The target is the CRISPR-associated endoribonuclease Cas2.

Target sequence: MWVWVLFDLPVGTKAERKRATRFRNDLLDLGFEMVQFSVYLRHAWSREKAESFAQQVGGCVPEAGHVQVLFFTDKQYAQSQVFRGRTRPAKPDEKPRQLALF

Starting nanobody, numbered sequentially along the chain: EVQLVESGGGLVQPGGSLTLSCAASGFTFRTFSMAWYRQAPGKKRELVAGIDSMGDIYYADSVKGRFTISRDNAKNSVYLQMNSLRAEDTAVYYCAALAFSRERGKPIDYWGQGTLVTVSS

The two are predicted to dock like this:
Amino acid sequence: MWVWVLFDLPVGTKAERKRATRFRNDLLDLGFEMVQFSVYLRHAWSREKAESFAQQVGGCVPEAGHVQVLFFTDKQYAQSQVFRGRTRPAKPDEKPRQLALF
Amino acid sequence: EVQLVESGGGLVQPGGSLTLSCAASGFTFRTFSMAWYRQAPGKKRELVAGIDSMGDIYYADSVKGRFTISRDNAKNSVYLQMNSLRAEDTAVYYCAALAFSRERGKPIDYWGQGTLVTVSS
Repeated sequence: MWVWVLFDLPVGTKAERKRATRFRNDLLDLGFEMVQFSVYLRHAWSREKAESFAQQVGGCVPEAGHVQVLFFTDKQYAQSQVFRGRTRPAKPDEKPRQLALF
Repeated sequence: EVQLVESGGGLVQPGGSLTLSCAASGFTFRTFSMAWYRQAPGKKRELVAGIDSMGDIYYADSVKGRFTISRDNAKNSVYLQMNSLRAEDTAVYYCAALAFSRERGKPIDYWGQGTLVTVSS
């Protein structure tokens, strides 16, 4: 199961920017990896573990802003499509090499 | 270039013990989640145990209390200590590695060739 963290935090003041940086570092310390700006993910072996990771993220949320945690099965994420915006859509990924096991 | 090589399988009596080892090369081992799967004849492959890069551990209910997974990042190795073995533990055991690939924008996985464990009286 894949755990996705999406957030929108205020960064208008120096104190707000410092809190936002701290939150990103807290996500890294919790084992999350940055996909893109304000989007982080982590793999979990079970739903129970995924929910535990979400609770840990909830404990780090700054007093202001918005944080969402999304759950995708390994199959759902393995079926995702990736497109490049420069020339043509990227070719569909090759057949999964056993992604159904995650 | 990428290799996962399992070892330590064999024939053992019920109640016996085995230690499986998996040596990894060709990727940054410490950032991957590592797992053991097994496949018995005529059955689907199942997750037995997993250990992620942060040290969080998972066991299937059927092996809890009998099996222990561990990893050694200095040796690029993952281990499965199997105790109190039963006939139903007979299977080919596979080492697997999982990570998110930023280049592909999706998960990537690697698999070993498997090692046979036979539990028979």

All structures and binding outcomes here are predictions from modeled complexes rather than measurements.

## Step 1: Positions 50 and 52

After G50V+D52R, the predicted interface is far less stable than that of the starting design, which remains the template, the best design so far. In the binder's CDR2, Gly50 grazes target Trp45 and Asp52 forms a salt bridge with target Arg42. The variant cannot be placed reliably. Two facing arginines would likely repel, and valine may crowd Trp45, so either swap could be responsible.

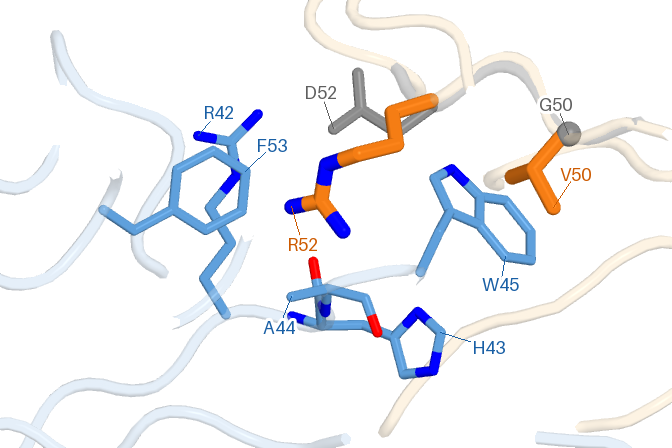
G50V+D52R laid onto the template's pose, with old side chains gray, new ones orange, and target residues, including Arg42 and Trp45, blue. Only one of the repeated predictions is pictured each time, with dashes for its possible hydrogen bonds; a bond that most other predictions lack is treated as absent in the text.

## Step 2: Positions 56 and 98

With D56T+L98Y in place, predicted binding is much weaker, and the template stays. Binder Asp56 pairs with target Arg42 and Lys49 and rests against Phe53, while Leu98 in CDR3 meets target Trp2 and His43. No dependable pose emerges. Threonine gives up the charge and tyrosine may be too bulky, but their effects cannot be separated.

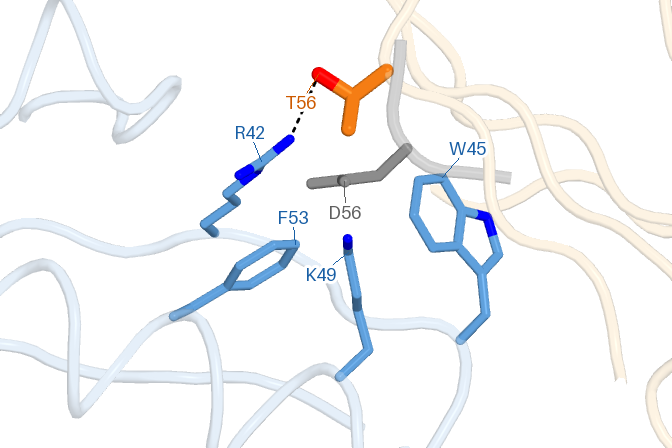
D56T beside target Arg42, Lys49 and Phe53.

## Step 3: Position 104

The R104T variant is predicted to bind more strongly and becomes the template. Arg104 in CDR3 only brushes target Val82. Threonine lightly touches both Val82 and Arg84, and binder Pro107 gains contact with target Ala78. Removing a long, positive side chain near a target arginine may let the loop settle closer.

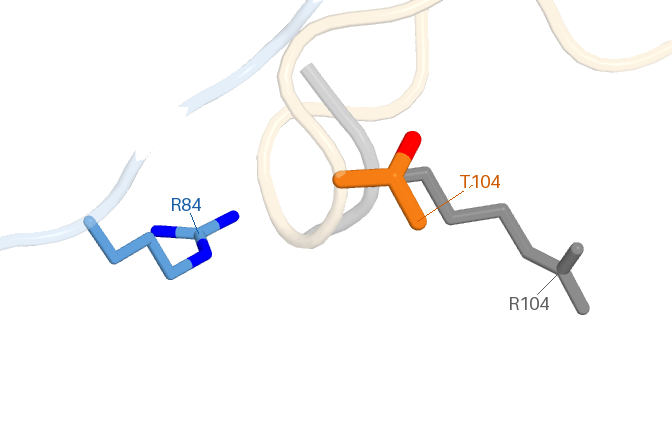
R104T near target Arg84.

## Step 4: Positions 54, 105 and 108

The modeled interface after M54L+G105L+I108L is about as stable as before, so the template is kept. Binder Met54 lies against target Gly31 and Arg42, whereas leucine only skims that patch. Binder Leu105 retains glycine's backbone hydrogen bond to target Tyr77 and adds packing against Val82. Neither residue at position 108 makes lasting contact. Binder Asp56 and Leu98 lose target Phe53 and Trp45, respectively, so gains and losses may cancel.

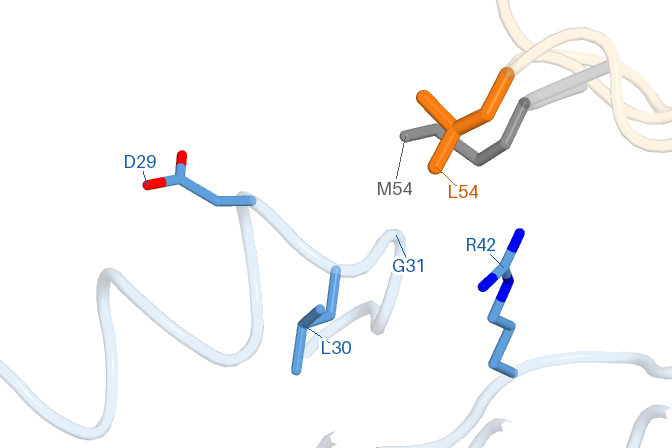
M54L beside target Asp29, Leu30, Gly31 and Arg42.

## Step 5: An aromatic at 104

With T104Y in place, computed binding is weaker than for the template, and Thr104 stays. Tyrosine exchanges light contacts with target Val82 and Arg84 for packing against Glu94. Meanwhile, binder Tyr58, Leu98 and Pro107 lose their respective contacts with target Ser46, Trp45 and Ala78. The ring seems to reach its new partner at a cost to the fit elsewhere.

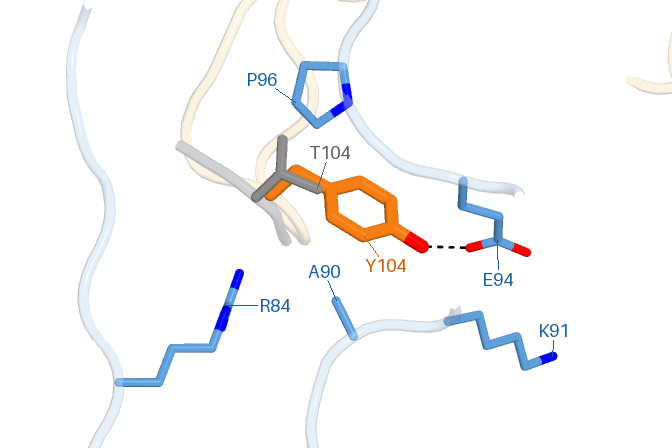
T104Y near target Arg84 and Glu94, with the old binder laid onto the new pose.

## Step 6: Positions 51, 98 and 107

The I51V+L98D+P107L variant is expected to bind far more weakly than the template and is set aside. Binder Ile51 hardly reaches target Trp45, but Leu98 sits against target Trp2, His43 and Trp45, and binder Pro107 against target Trp2, Tyr77 and Ala78. The variant has no trustworthy pose. Burying aspartate's charge among aromatic rings is a likely penalty, although losing proline's rigidity could also matter.

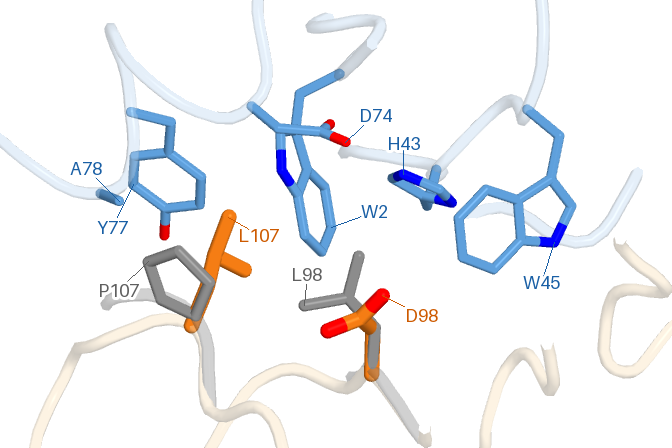
L98D+P107L laid onto the template's pose, near target Trp2, His43, Trp45 and Tyr77.

## Step 7: Position 58

After Y58R, the interface is predicted to be much less stable, so the template keeps tyrosine. Tyr58 in CDR2 lies against target Trp45 and Ser46, and this swap alone leaves the binder's placement uncertain. A flexible, charged arginine probably cannot replace the broad ring surface that suits a neighboring tryptophan.

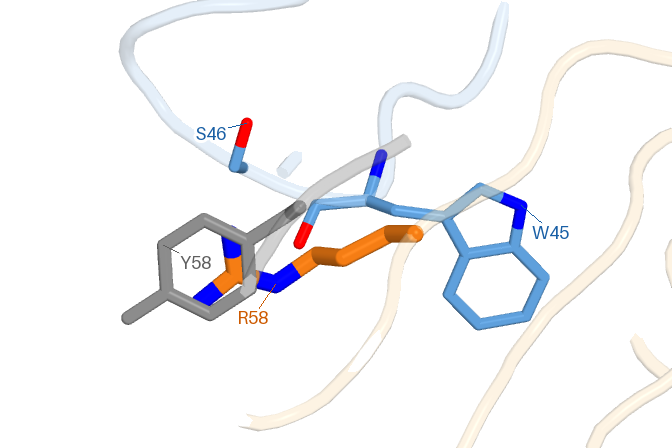
Y58R beside target Trp45 and Ser46.

## Step 8: Positions 52 and 103

With D52L+E103Q in place, modeled binding is far weaker, and the template stands. No reliable pose is found. Leucine cannot reproduce binder Asp52's salt bridge to target Arg42. Binder Glu103 bonds to target Arg84 through its backbone, which glutamine could also do. Chemistry therefore points toward position 52, though the pair does not isolate it.

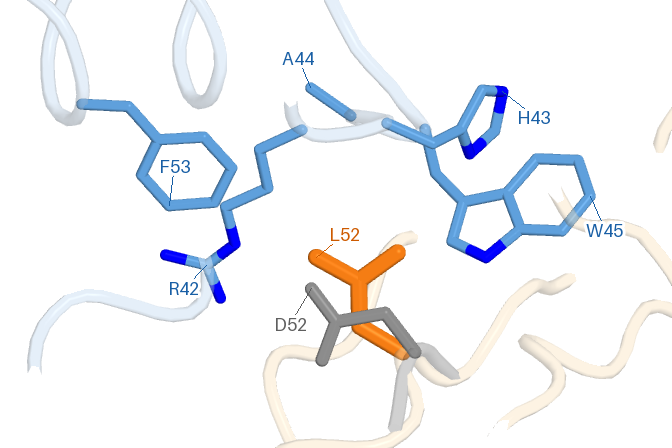
D52L laid onto the template's pose, near target Arg42, His43 and Trp45.

## Step 9: An aromatic at 105

The G105F variant is predicted to bind about as strongly as the template and is not carried forward. The hydrogen bond from position 105 to target Tyr77 survives, as it needs only the binder's backbone. Binder Arg45 gains a hydrogen bond to target Gln98, and binder Asp109 meets target Arg97, yet these additions bring no clear advantage.

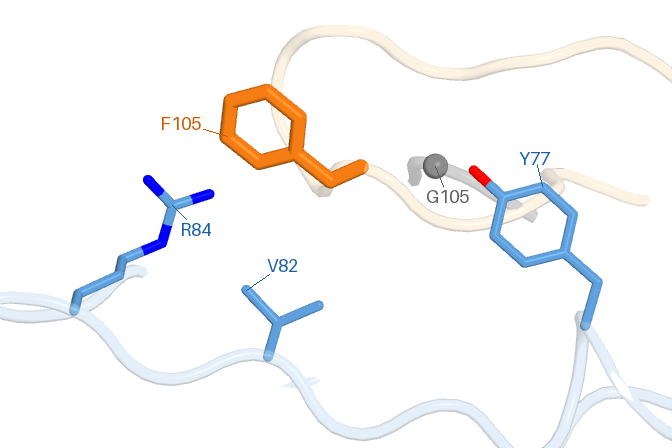
G105F near target Tyr77, Val82 and Arg84.

## Step 10: Positions 33, 100 and 107

The computed interface after S33V+F100R+P107M is less stable, and the template is unchanged. Binder Phe100 covers target Trp2, Glu33, Val35, Leu41 and Tyr77. Arginine forms a salt bridge with Glu33 but otherwise keeps only Val35. Binder Val33 adds target His43 to its contacts, and binder Met107 adds target Asp74.

The pose shifts: binder Asp56 gains a backbone hydrogen bond to target Trp45, while Asp56, Tyr58 and Leu98 of the binder each lose some packing. A new charge pair may be poor compensation for hydrophobic coverage, though all three swaps could contribute.

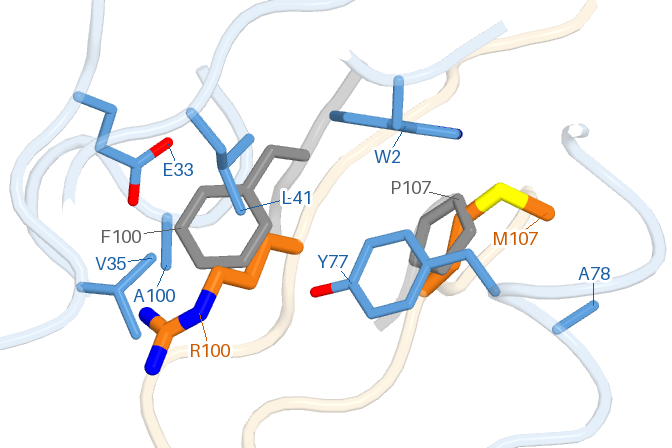
F100R+P107M among target Trp2, Glu33, Val35, Leu41 and Tyr77.

## Step 11: Positions 52, 104 and 107

With D52A+T104D+P107F in place, expected binding is far weaker than for the template, and the swaps are dropped. The variant has no credible pose. Alanine removes the salt bridge to target Arg42, aspartate adds charge near target Val82 and Arg84, and phenylalanine may overfill proline's place against target Trp2, Tyr77 and Ala78. Replacing binder Asp52 again accompanies a large loss.

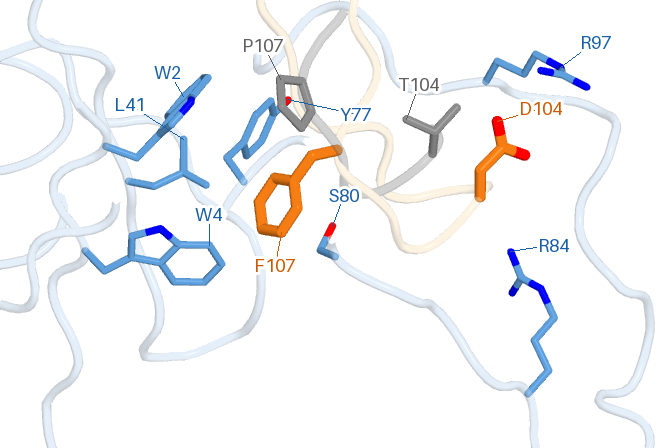
T104D+P107F near target Trp2, Tyr77 and Arg84.

## Step 12: Positions 34 and 99

The M34L+A99G variant is predicted to bind more strongly and becomes the template. The binder's Met34, in CDR1, only grazes target Trp45, whereas Leu34 makes a backbone hydrogen bond to it. Neighboring Ser33 gains hydrogen bonds to target His43 and Trp45, along with packing against His43. Position 99 skims target Trp2 before and after.

Binder Leu98 loses target Trp2, and binder Arg102 and Lys106 lose bonds to the target backbone at Met34 and Ala78, respectively. Better seating of CDR1 may outweigh these losses, but neither swap can take sole credit.

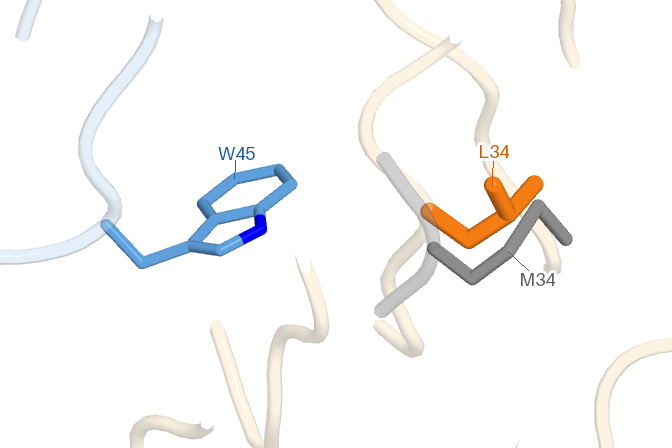
M34L beside target Trp45.

## Step 13: Positions 54, 98 and 106

After M54V+L98I+K106R, the predicted interface is about as stable as before, and the template is retained. Binder Val54 keeps target Gly31 but loses Arg42. Binder Ile98 adds target Trp2 to His43 and Trp45. Binder Arg106 rests on target Val82, as lysine does, and also bonds to the backbone of Ser80. However, binder Ser33 loses its newly gained contacts, perhaps offsetting these additions.

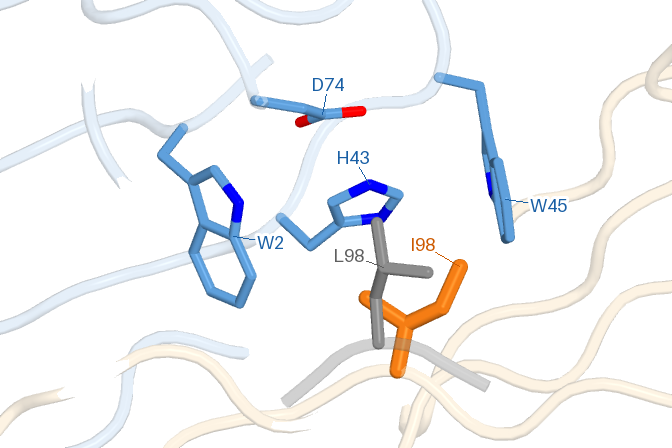
L98I among target Trp2, His43 and Trp45.

## Step 14: Methionine at 105

With G105M in place, modeled binding is weaker, so the template keeps glycine. The backbone bond to target Tyr77 persists, and binder Arg102, Glu103 and Pro107 gain contacts with target Met34, Arg84 and Trp2, respectively. Yet binder Ser33 loses its hydrogen bonds to target His43 and Trp45 and its packing against His43. A swap in CDR3 thus appears able to unsettle CDR1.

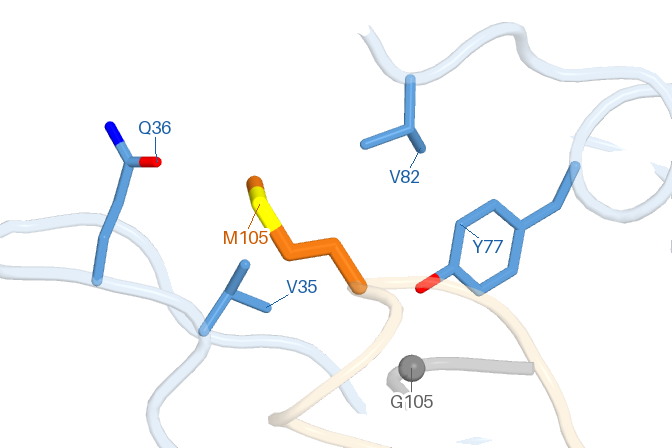
G105M near target Val35, Tyr77 and Val82.

## Step 15: Positions 56, 99 and 106

The D56Y+G99A+K106G variant is computed to bind more strongly and becomes the template. Binder Tyr56 gives up aspartate's salt bridges to target Arg42 and Lys49, but lies against both Lys49 and Phe53, whose aliphatic stem and ring plausibly suit an aromatic partner. Restored Ala99 still just touches target Trp2, and binder Gly106 trades packing on target Val82 for glancing contacts.

Binder Arg102 gains bonds to the target backbone at Met34 and Val35, and binder Glu103 to target Arg84, while binder Met54 and Phe100 shed some packing. The benefit could come from the ring, a more adaptable CDR3, or both.

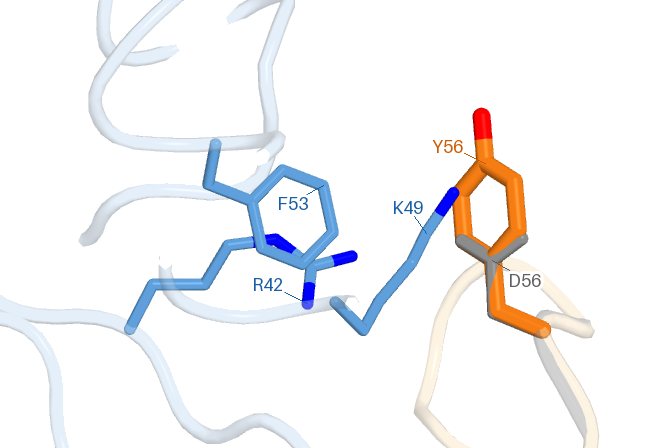
D56Y near target Arg42, Lys49 and Phe53, with the old binder laid onto the new pose.

## Step 16: Position 50

The modeled interface after G50M is far less stable, and the template stays. Binder Gly50 makes only slight contact with target Trp45, yet methionine here leaves no reliable pose. Glycine's value probably lies in the room it leaves for the tryptophan.

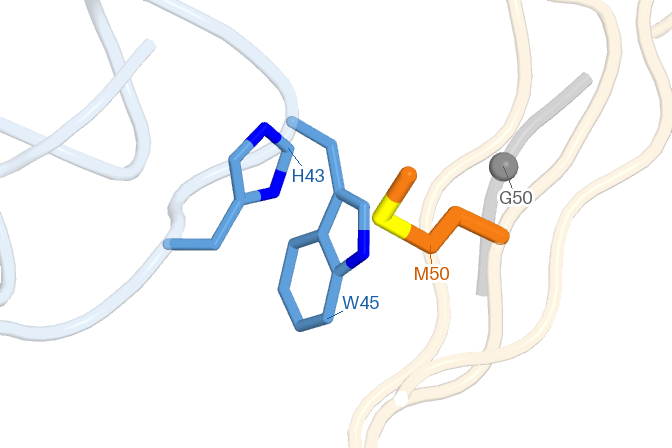
G50M beside target His43 and Trp45.

## Step 17: Positions 50, 56 and 102

With G50Y+Y56W+R102V in place, predicted binding is much weaker than for the template, which is kept. The variant cannot be positioned with confidence. Tyrosine at 50 may crowd target Trp45, tryptophan enlarges the ring facing target Lys49 and Phe53, and valine cannot reproduce arginine's bonds to the target backbone at Met34 and Val35. Step 16 suggests that the first swap could suffice.

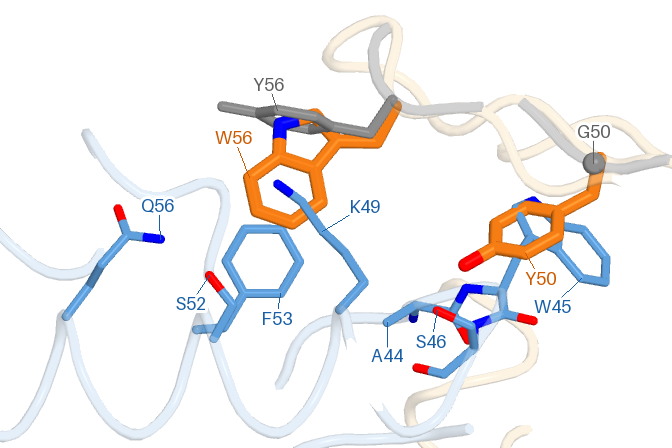
G50Y+Y56W laid onto the template's pose, near target Trp45, Lys49 and Phe53.

## What Cas2 wants from a binder

The best design is the template from step 15. It carries M34L+D56Y+R104T+K106G and is predicted to bind far better than the start.

Final sequence: EVQLVESGGGLVQPGGSLTLSCAASGFTFRTFSLAWYRQAPGKKRELVAGIDSMGYIYYADSVKGRFTISRDNAKNSVYLQMNSLRAEDTAVYYCAALAFSRETGGPIDYWGQGTLVTVSS

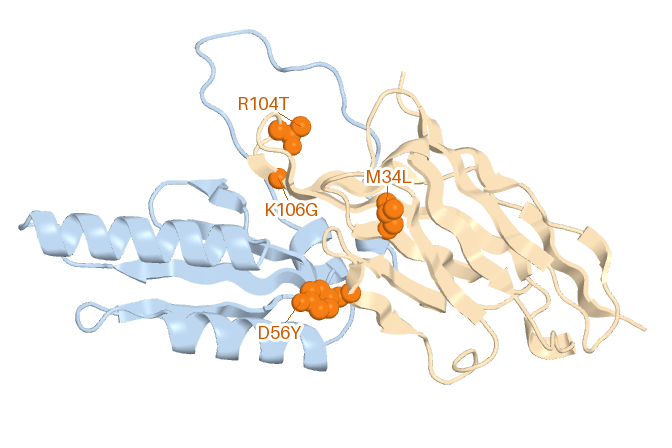
The final complex, with Cas2 pale blue, the binder pale orange, and side chains that differ from the start as orange spheres.

The predictions favor a binder that surrounds target Trp45, using small Ser33 and Ala35, the backbone of Leu34, aromatic Tyr37 and Tyr58, and aliphatic Leu47 and Leu98, with Gly50 leaving room. They also favor acidic Asp52 opposite target Arg42, while position 56 accommodates tyrosine against target Lys49 and Phe53.

In CDR3, the favored design places hydrophobic Phe100 against target Val35 and Leu41, hydrogen-bonding Arg102 at the target backbone, compact Thr104 near target Arg84, and Pro107 against target Tyr77. Binder Asp109, Tyr110 and Trp111 meet the target's C-terminal segment.

The predictions argue against bulk at 50, arginine at 58, arginine or tyrosine at 104, and larger residues at 105, which are neutral at best. Variants that remove Asp52, put charge at 98 or 100, or replace Pro107 also fare poorly, although those swaps are only seen in combination with others.